The target is a muconolactone isomerase domain-containing protein from Anaerolineae.

Target sequence: MKFLASNQMKQAPTAEVMALFPAEQARVAELMAQGVLEKLYVAADYSKAWLVFQAESEEIARQAVESLPLHKFLQVELTPLAEMN

Starting nanobody, numbered sequentially along the chain: DVQLVESGGGSVQAGGSLRLSCAASGKTDSIDLMGWFRQAPGKEREGVAAGLRKVDLKYYADSVKGRFTVSLDNAENTVYLQMNSLKPEDTALYYCAAFKLYITKDNLGEPYDYWGQGTQVTVSS

In silico complex, binder last:
């Protein structure tokens, strides 16, 4: 099953967010290598991001989203995606 | 495939100013964020300031807000740090860093962060 995570910043940019970039990118790469994170889209103004997850359930997709270091600074909405033929 | 070269470090008295520069070379098109980290002896490396290359969005440590300004020159692939009103606690090794924020399956095996060797900033009272 596929899940869309819609992310946007809860707060103004901070150095705390910046300090997490290396860990965030490492975790993103790890999830992509595992086939759990399928695609990342970023708005041209960097205000929002969309992640497509491949997971067996919404709970597994949510655990993957919540494993990203920046998750606590983002408002996240998780949407199940229909399979289309 | 990306090299970062810092310059502009040195010694200055408290209240003084320094300007750091970091030029990126190589495959720089993939770099989305450039900035500065610092590490004082016996402390962990901390973020100082960074900016996105494509939009005017910048990050600052609380301890440097109002004193430091990060700026980017995309034509020269260079990030600057203007450091004003320097304090002894700003003494550290300052590292330039560059980050790829757009990771795909096609670039998964490539580095996603790049670091310079550091330039020393020393602020005497």
């Amino acid at each position: 099953m596929k899940f869309l995570a819609s992310n946007q910043m809860k707060q103004a940019p901070t150095a705390e967010v910046m300090a997490l970039f290396p860990a965030e990118q490492a975790r993103v790469a790890e999830l992509m290598a595992q086939g759990v994170l399928e695609k990342l889209y970023v708005a041209a103004d960097y205000s929002k991001a969309w992640l497509v997850f491949q997971a067996e359930s919404e709970e597994i997709a949510r655990q993957a989203v919540e494993s990203l270091p920046l998750h606590k600074f983002l408002q996240v909405e998780l949407t199940p995606l229909a399979e289309m033929n | 495939d990306v090299q970062l070269v810092e310059s502009g470090g040195g010694s200055v008295q408290a209240g003084g100013s320094l300007r750091l520069s970091c030029a990126a070379s190589g495959k720089t098109d993939s770099i989305d964020l450039m900035g500065w980290f610092r590490q004082a002896p016996g402390k962990e490396r901390e973020g100082v300031a960074a900016g996105l290359r494509k939009v005017d969005l910048k990050y600052y440590a609380d301890s440097v807000k109002g004193r430091f300004t990060v700026s980017l020159d995309n034509a020269e692939n260079t990030v600057y740090l203007q450091m004003n009103s320097l304090k002894p606690e700003d003494t550290a090794l300052y590292y330039c860093a560059a980050f790829k924020l757009y990771i795909t399956k096609d670039n998964l095996g490539e580095p996603y962060d790049y670091w310079g060797q550091g330039t020393q900033v020393t602020v005497s009272s």

All structures and binding outcomes here are computed predictions, not measurements.

## Variant 1: L101 and Y112

The starting nanobody is the first template, the design to beat. L101->P and Y112->L alter its CDR3, where L101 touches target Y46 and Y112 lies against target Q25, A26 and A29. The variant is predicted to bind more weakly than the template. No reliable pose emerges, leaving the cause open.

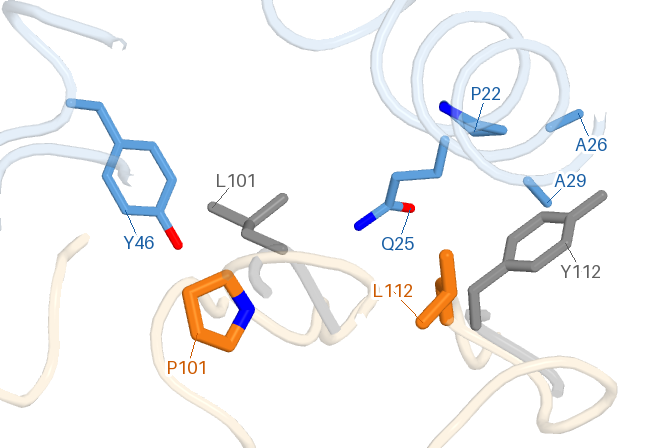
Y112->L and L101->P near target Q25, A29 and Y46, with old side chains gray, new ones orange and target residues blue. In every panel, a dashed line is a polar contact in that particular model; only those that persist from model to model count as bonds in the text.

## Variant 2: L33, Y59 and T104

L33->M, Y59->W and T104->P span all three CDRs. L33 meets target F21, Y59 covers target P13, M18 and F21, and T104 grazes target M32. Predicted binding is weaker than the template's. The model cannot place this variant confidently, and no single replacement can be blamed.

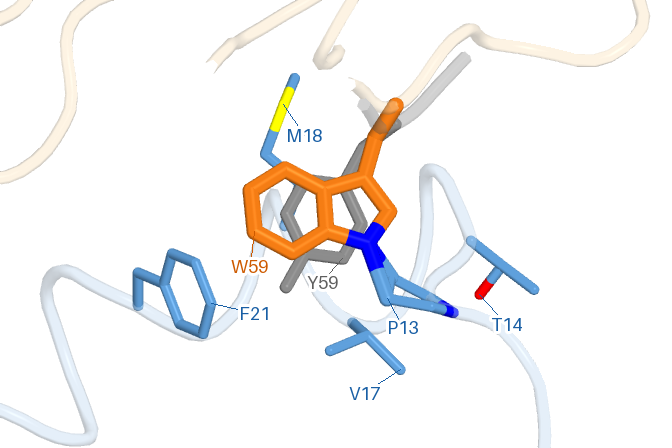
Y59->W beside target P13, M18 and F21.

## Variant 3: D32

D32->W replaces a CDR1 aspartate that hydrogen-bonds to target Y46. The computed outcome is negative for binding. The pose is uncertain, but tryptophan cannot accept a hydrogen bond as a carboxylate does, which may explain the loss.

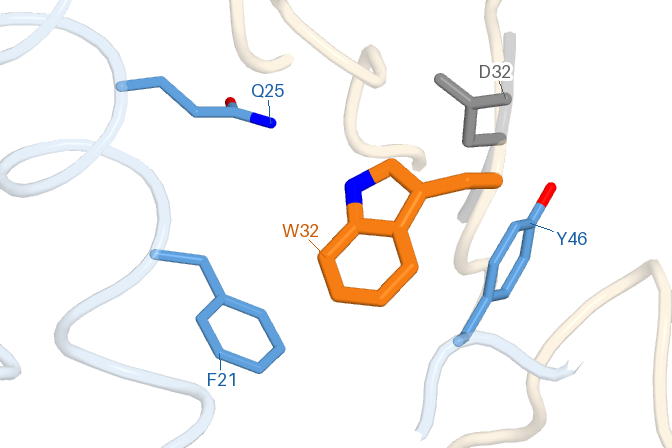
D32->W near target F21, Q25 and Y46.

## Variant 4: I103 and D113

I103->V and D113->N both fall in CDR3. I103 rests on target helix residues Q25, V28, A29 and M32, while D113 brushes target P22. The variant is a stronger predicted binder and becomes the template.

V103 keeps its neighbors except M32, and N113 sits against P22 and hydrogen-bonds to Q25. An amide can donate hydrogen bonds as well as accept them, which may help, though neither replacement is tested alone.

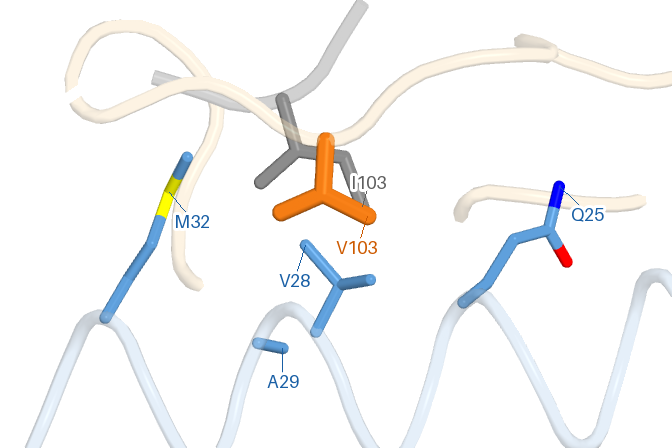
I103->V against target Q25, V28, A29 and M32.

## Variant 5: K105, L108 and Y112

K105->V, L108->V and Y112->F change CDR3 again. K105 touches target E38, L108 meets target A29 and M32, and Y112 leans on target Q25 and A29, with a backbone hydrogen bond to Q25. With these replacements, binding is likely to be much poorer. No dependable pose shows why.

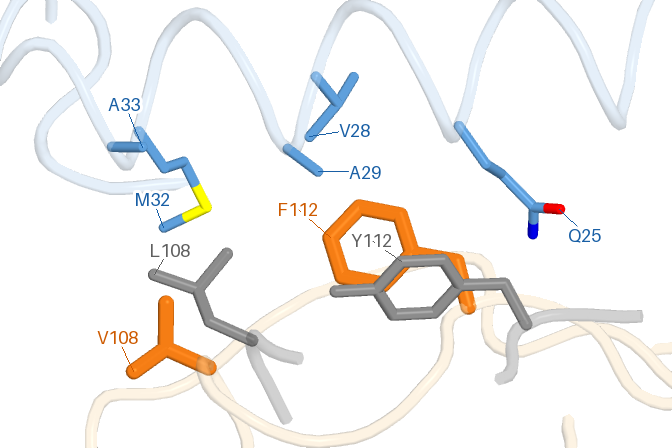
Y112->F and L108->V near target Q25, A29 and M32.

## Variant 6: D32

D32->A trims away the carboxylate that bonds to target Y46. The model suggests that this greatly loosens binding, and it finds no convincing pose. Since both a large and a small replacement fare worse, the aspartate's hydrogen bond probably matters more than its size.

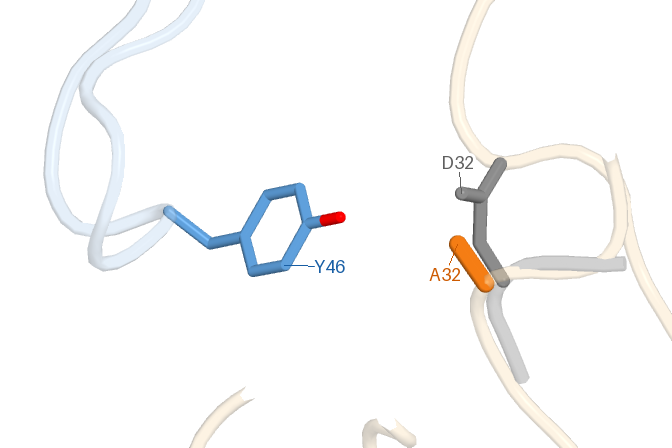
D32->A beside target Y46.

## Variant 7: L108

L108->I reshapes the side chain lying on target A29 and M32. The variant is expected to bind more weakly than the template. I108 also reaches target A33, but in CDR2, L57 loses target P13 and Y59 loses target T14 and F21. Branching nearer the backbone may shift how the whole nanobody sits.

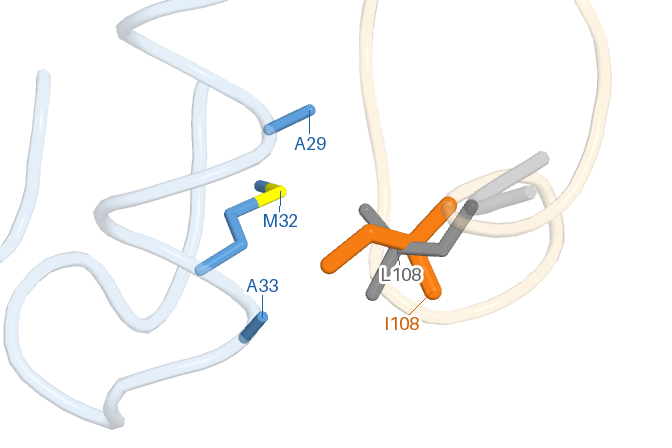
L108->I against target A29, M32 and A33.

## Variant 8: V103

V103->F puts a ring where valine meets target Q25, V28 and A29. Modeled binding is weaker than in the template. F103 trades A29 for target M32 and L40, while binder L108 loses target A29 and binder N113 loses target P22. The extra bulk may displace the rest of CDR3.

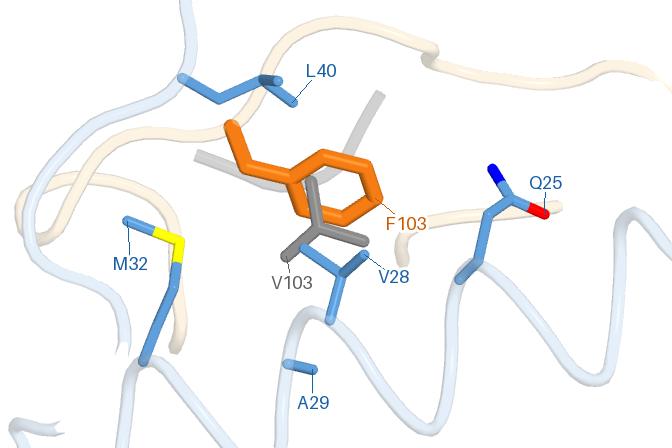
V103->F among target Q25, V28, M32 and L40.

## Variant 9: A50, K58 and K105

A50->Q and K58->L in CDR2 come with K105->H in CDR3. A50 touches target M18, K58 skims target P13, and K105 meets target E38. The computed outcome is strongly negative. Without a trustworthy pose, crowding at M18 and lost charge near E38 are only guesses.

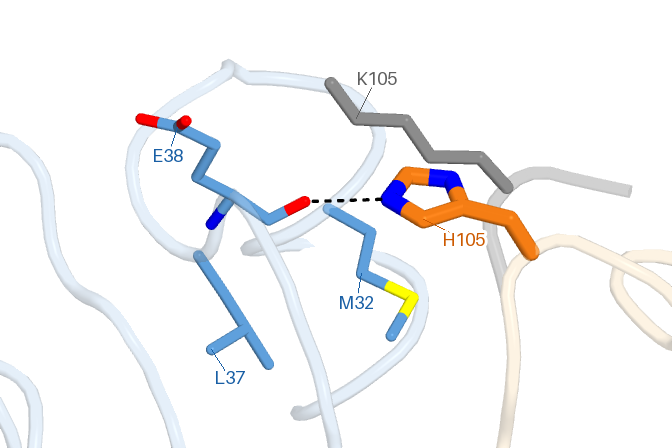
K105->H near target M32, L37 and E38.

## Variant 10: F99 and K105

F99->N and K105->E change CDR3 residues that contact target F21 and P22, and target E38, respectively. The variant is a far weaker predicted binder, with no settled pose. Removing a hydrophobic ring could be costly, as could placing one acid beside another.

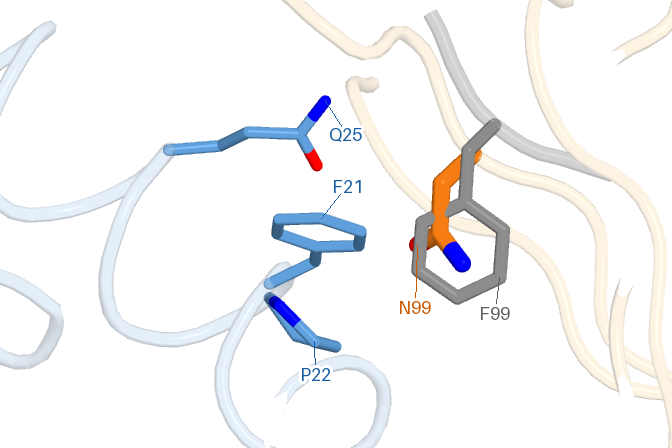
F99->N near target F21, P22 and Q25.

## Variant 11: K58 and L101

K58->R alters a lysine at the edge of target P13, and L101->I a leucine touching target F21 and Y46. Binding is likely to be poorer. R58 finds no lasting partner, and I101 keeps Y46 but loses F21. Leucine's shape may be better at spanning the two rings, though arginine could share the blame.

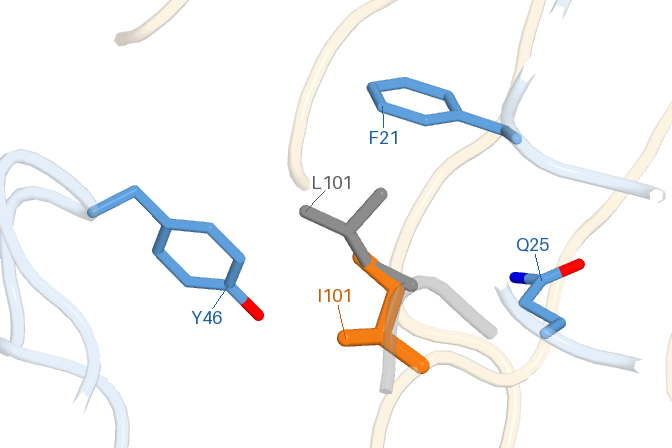
L101->I near target F21 and Y46.

## Variant 12: Y59

Y59->M replaces the CDR2 ring covering target P13, T14, M18 and F21. The modeled complex suggests tighter binding, and this variant becomes the template. M59 retains only P13 and M18, so added contact is not the explanation. A slim, flexible side chain may fit this nonpolar patch more comfortably.

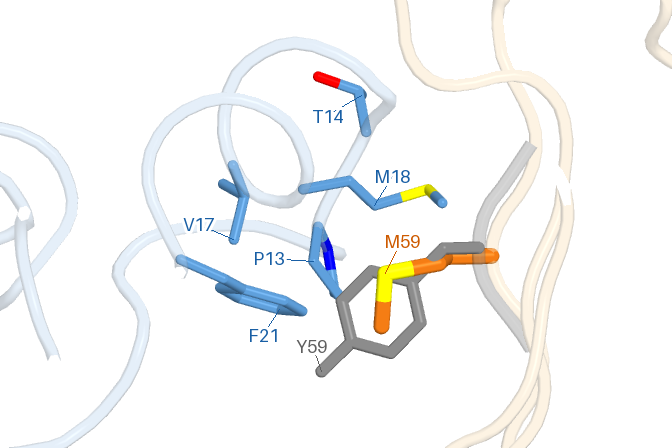
Y59->M beside target P13, T14, M18 and F21.

## Variant 13: Y102 and L108

Y102->H and L108->V shrink two CDR3 residues. Y102 lies on target strand residues L40 and V42, and L108 on target A29 and M32. The variant is predicted to bind more weakly. H102 makes no stable contact and V108 holds only M32, so reduced hydrophobic coverage is a plausible cause.

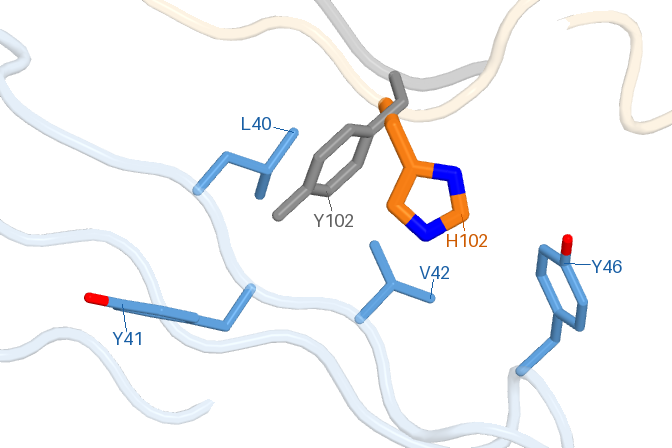
Y102->H near target L40, V42 and Y46.

## Variant 14: L101

L101->G removes the side chain touching target F21 and Y46. Predicted binding is weaker than the template's. G101 only grazes Y46, while binder Y102 loses target L40 and binder K105 loses target E38. Leucine probably both fills space and steadies the loop.

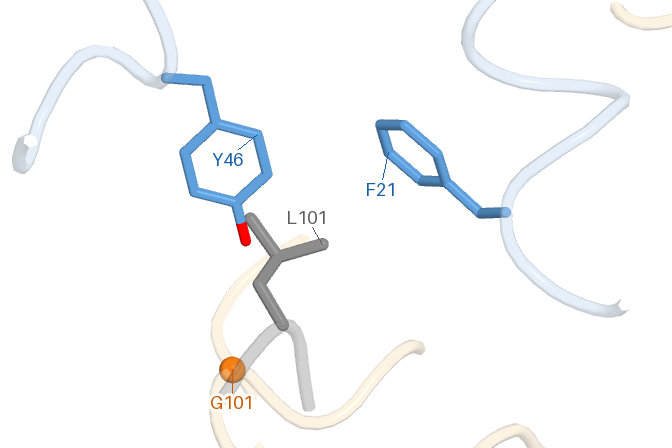
L101->G beside target F21 and Y46.

## Variant 15: Y102, L108 and Y112

Y102->R, L108->I and Y112->D affect CDR3 contacts with target L40 and V42, A29 and M32, and Q25 and A29, respectively. The computed outcome is strongly negative. R102 merely brushes target Y46, I108 disengages, and D112 keeps Q25 but loses A29. Charged groups seem poorly suited to these largely nonpolar surfaces, although I108 is also unfavorable alone.

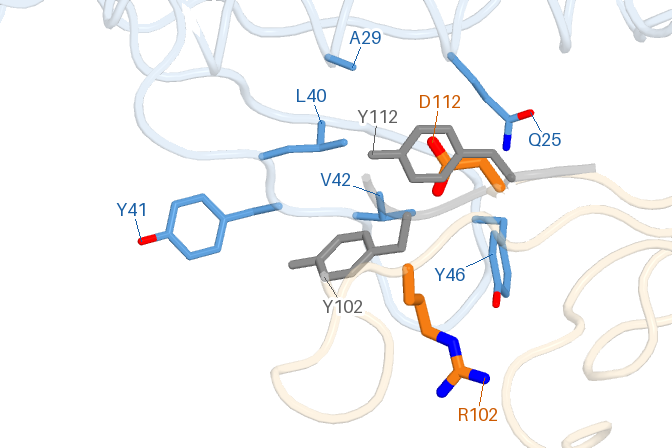
Y112->D and Y102->R near target Q25, A29, L40 and V42.

## Variant 16: F99, K100 and L101

F99->Q, K100->N and L101->F rewrite a stretch of CDR3. F99 touches target F21 and P22, K100 makes a backbone hydrogen bond to target Q25, and L101 meets target F21 and Y46. The variant is a much weaker predicted binder.

Q99 loses P22. F101 keeps both rings and gains a backbone bond to Q25, but binder positions 100, 112 and 113 lose their bonds to it. Disrupting this network may account for the drop.

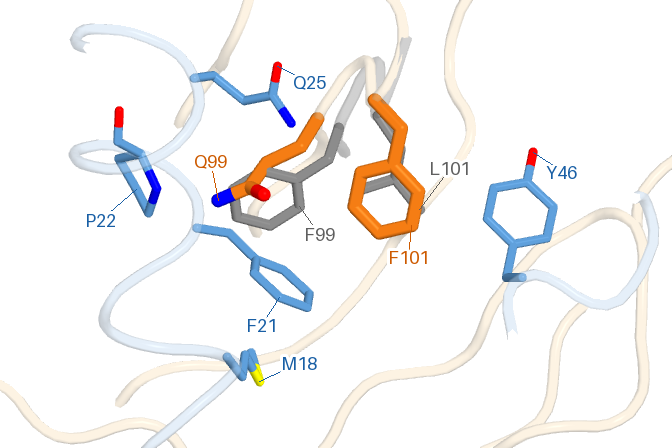
L101->F and F99->Q near target F21, P22, Q25 and Y46.

## Variant 17: L57, L108 and Y112

L57->I changes a CDR2 residue that now has no steady partner. It comes with L108->M, on target A29 and M32, and Y112->H, on target Q25 and A29. Binding is likely to be better, and all three carry into the template.

M108 extends to target A33, I57 lightly touches target P13, D45 and Y46, and H112 only skims Q25. Binder L33 takes over target M18 from binder M59. Unbranched methionine may follow the helix well, but its contribution is not isolated.

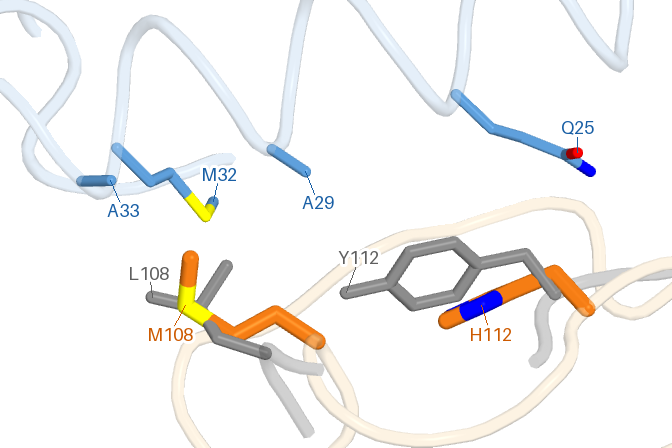
L108->M and Y112->H along target Q25, A29, M32 and A33.

## Variant 18: M59 and K100

M59->Y restores tyrosine where methionine now touches target P13 and T14, and K100->R changes a residue with a backbone bond to target Q25. The model suggests much looser binding. R100 keeps that bond and Y59 regains target M18 and F21, but binder L33 loses M18. The ring may compete with L33 for this patch.

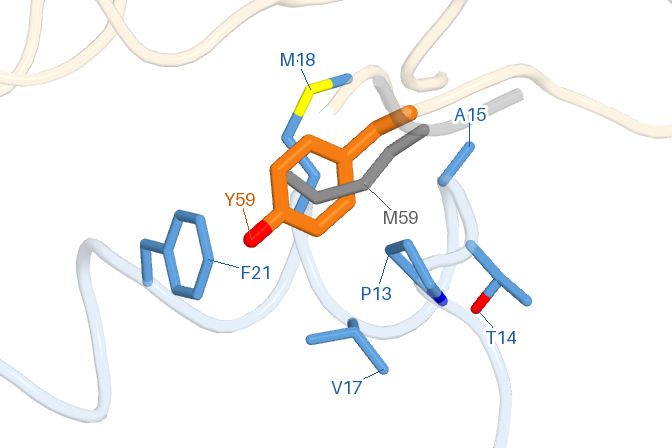
M59->Y beside target P13, T14, M18 and F21.

## Variant 19: M59 and M108

M59->Y, at target P13 and T14, is paired with M108->A, which shortens the side chain on target A29, M32 and A33. The variant is predicted to bind far more weakly. A108 just grazes A29, and as Y59 reaches target M18, binder L33 again loses it. Either change could contribute.

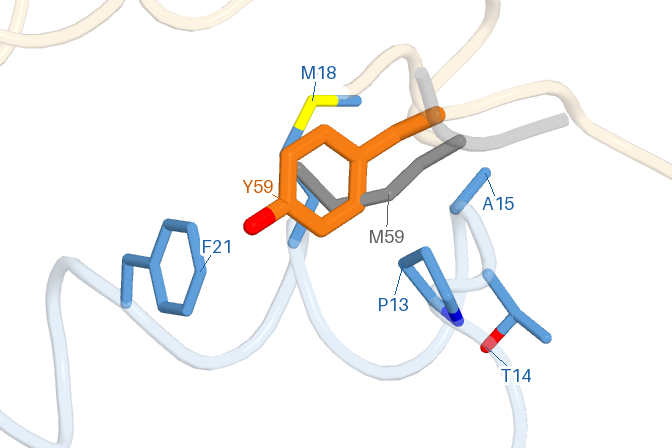
M59->Y near target P13, A15, M18 and F21.

## The resulting design

Variant 17 is the best overall, carrying L57->I, Y59->M, I103->V, L108->M, Y112->H and D113->N. Its predicted binding is far better than the starting design's, and its modeled interface is moderately confident.

Final sequence: DVQLVESGGGSVQAGGSLRLSCAASGKTDSIDLMGWFRQAPGKEREGVAAGLRKVDIKMYADSVKGRFTVSLDNAENTVYLQMNSLKPEDTALYYCAAFKLYVTKDNMGEPHNYWGQGTQVTVSS

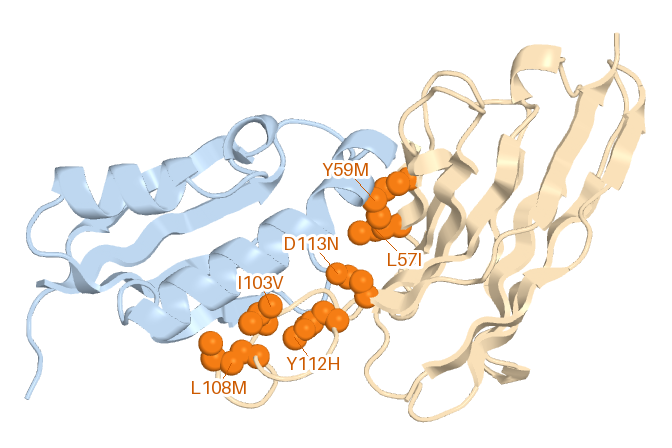
The final complex, with the target pale blue, the binder pale orange and side chains that differ from the start as orange spheres.

## What the predictions favor

The predictions favor well-fitted hydrophobic side chains with a few polar anchors. Binder L33, F37, A50, F99 and L101 cover the target's M18 to P22 stretch, and flexible M59 is preferred over tyrosine beside target P13 and T14. Further along the target helix, from Q25 to A33, the favored design places compact V103 and long, unbranched M108. Binder Y102 lays a ring across target L40 and V42.

Target Y46 favors an aspartate at binder position 32, with binder L52, V55 and L101 around it. Target Q25 takes hydrogen bonds from binder N113 and the K100 backbone.

The predictions argue against replacing binder D32, stripping the side chain at 101, or putting phenylalanine at 103 or isoleucine at 108. Polar or charged replacements at 99 and 102 also look unfavorable, though they appear only in combinations. More contact at one position is no guarantee of better predicted binding, especially when other binder residues lose theirs.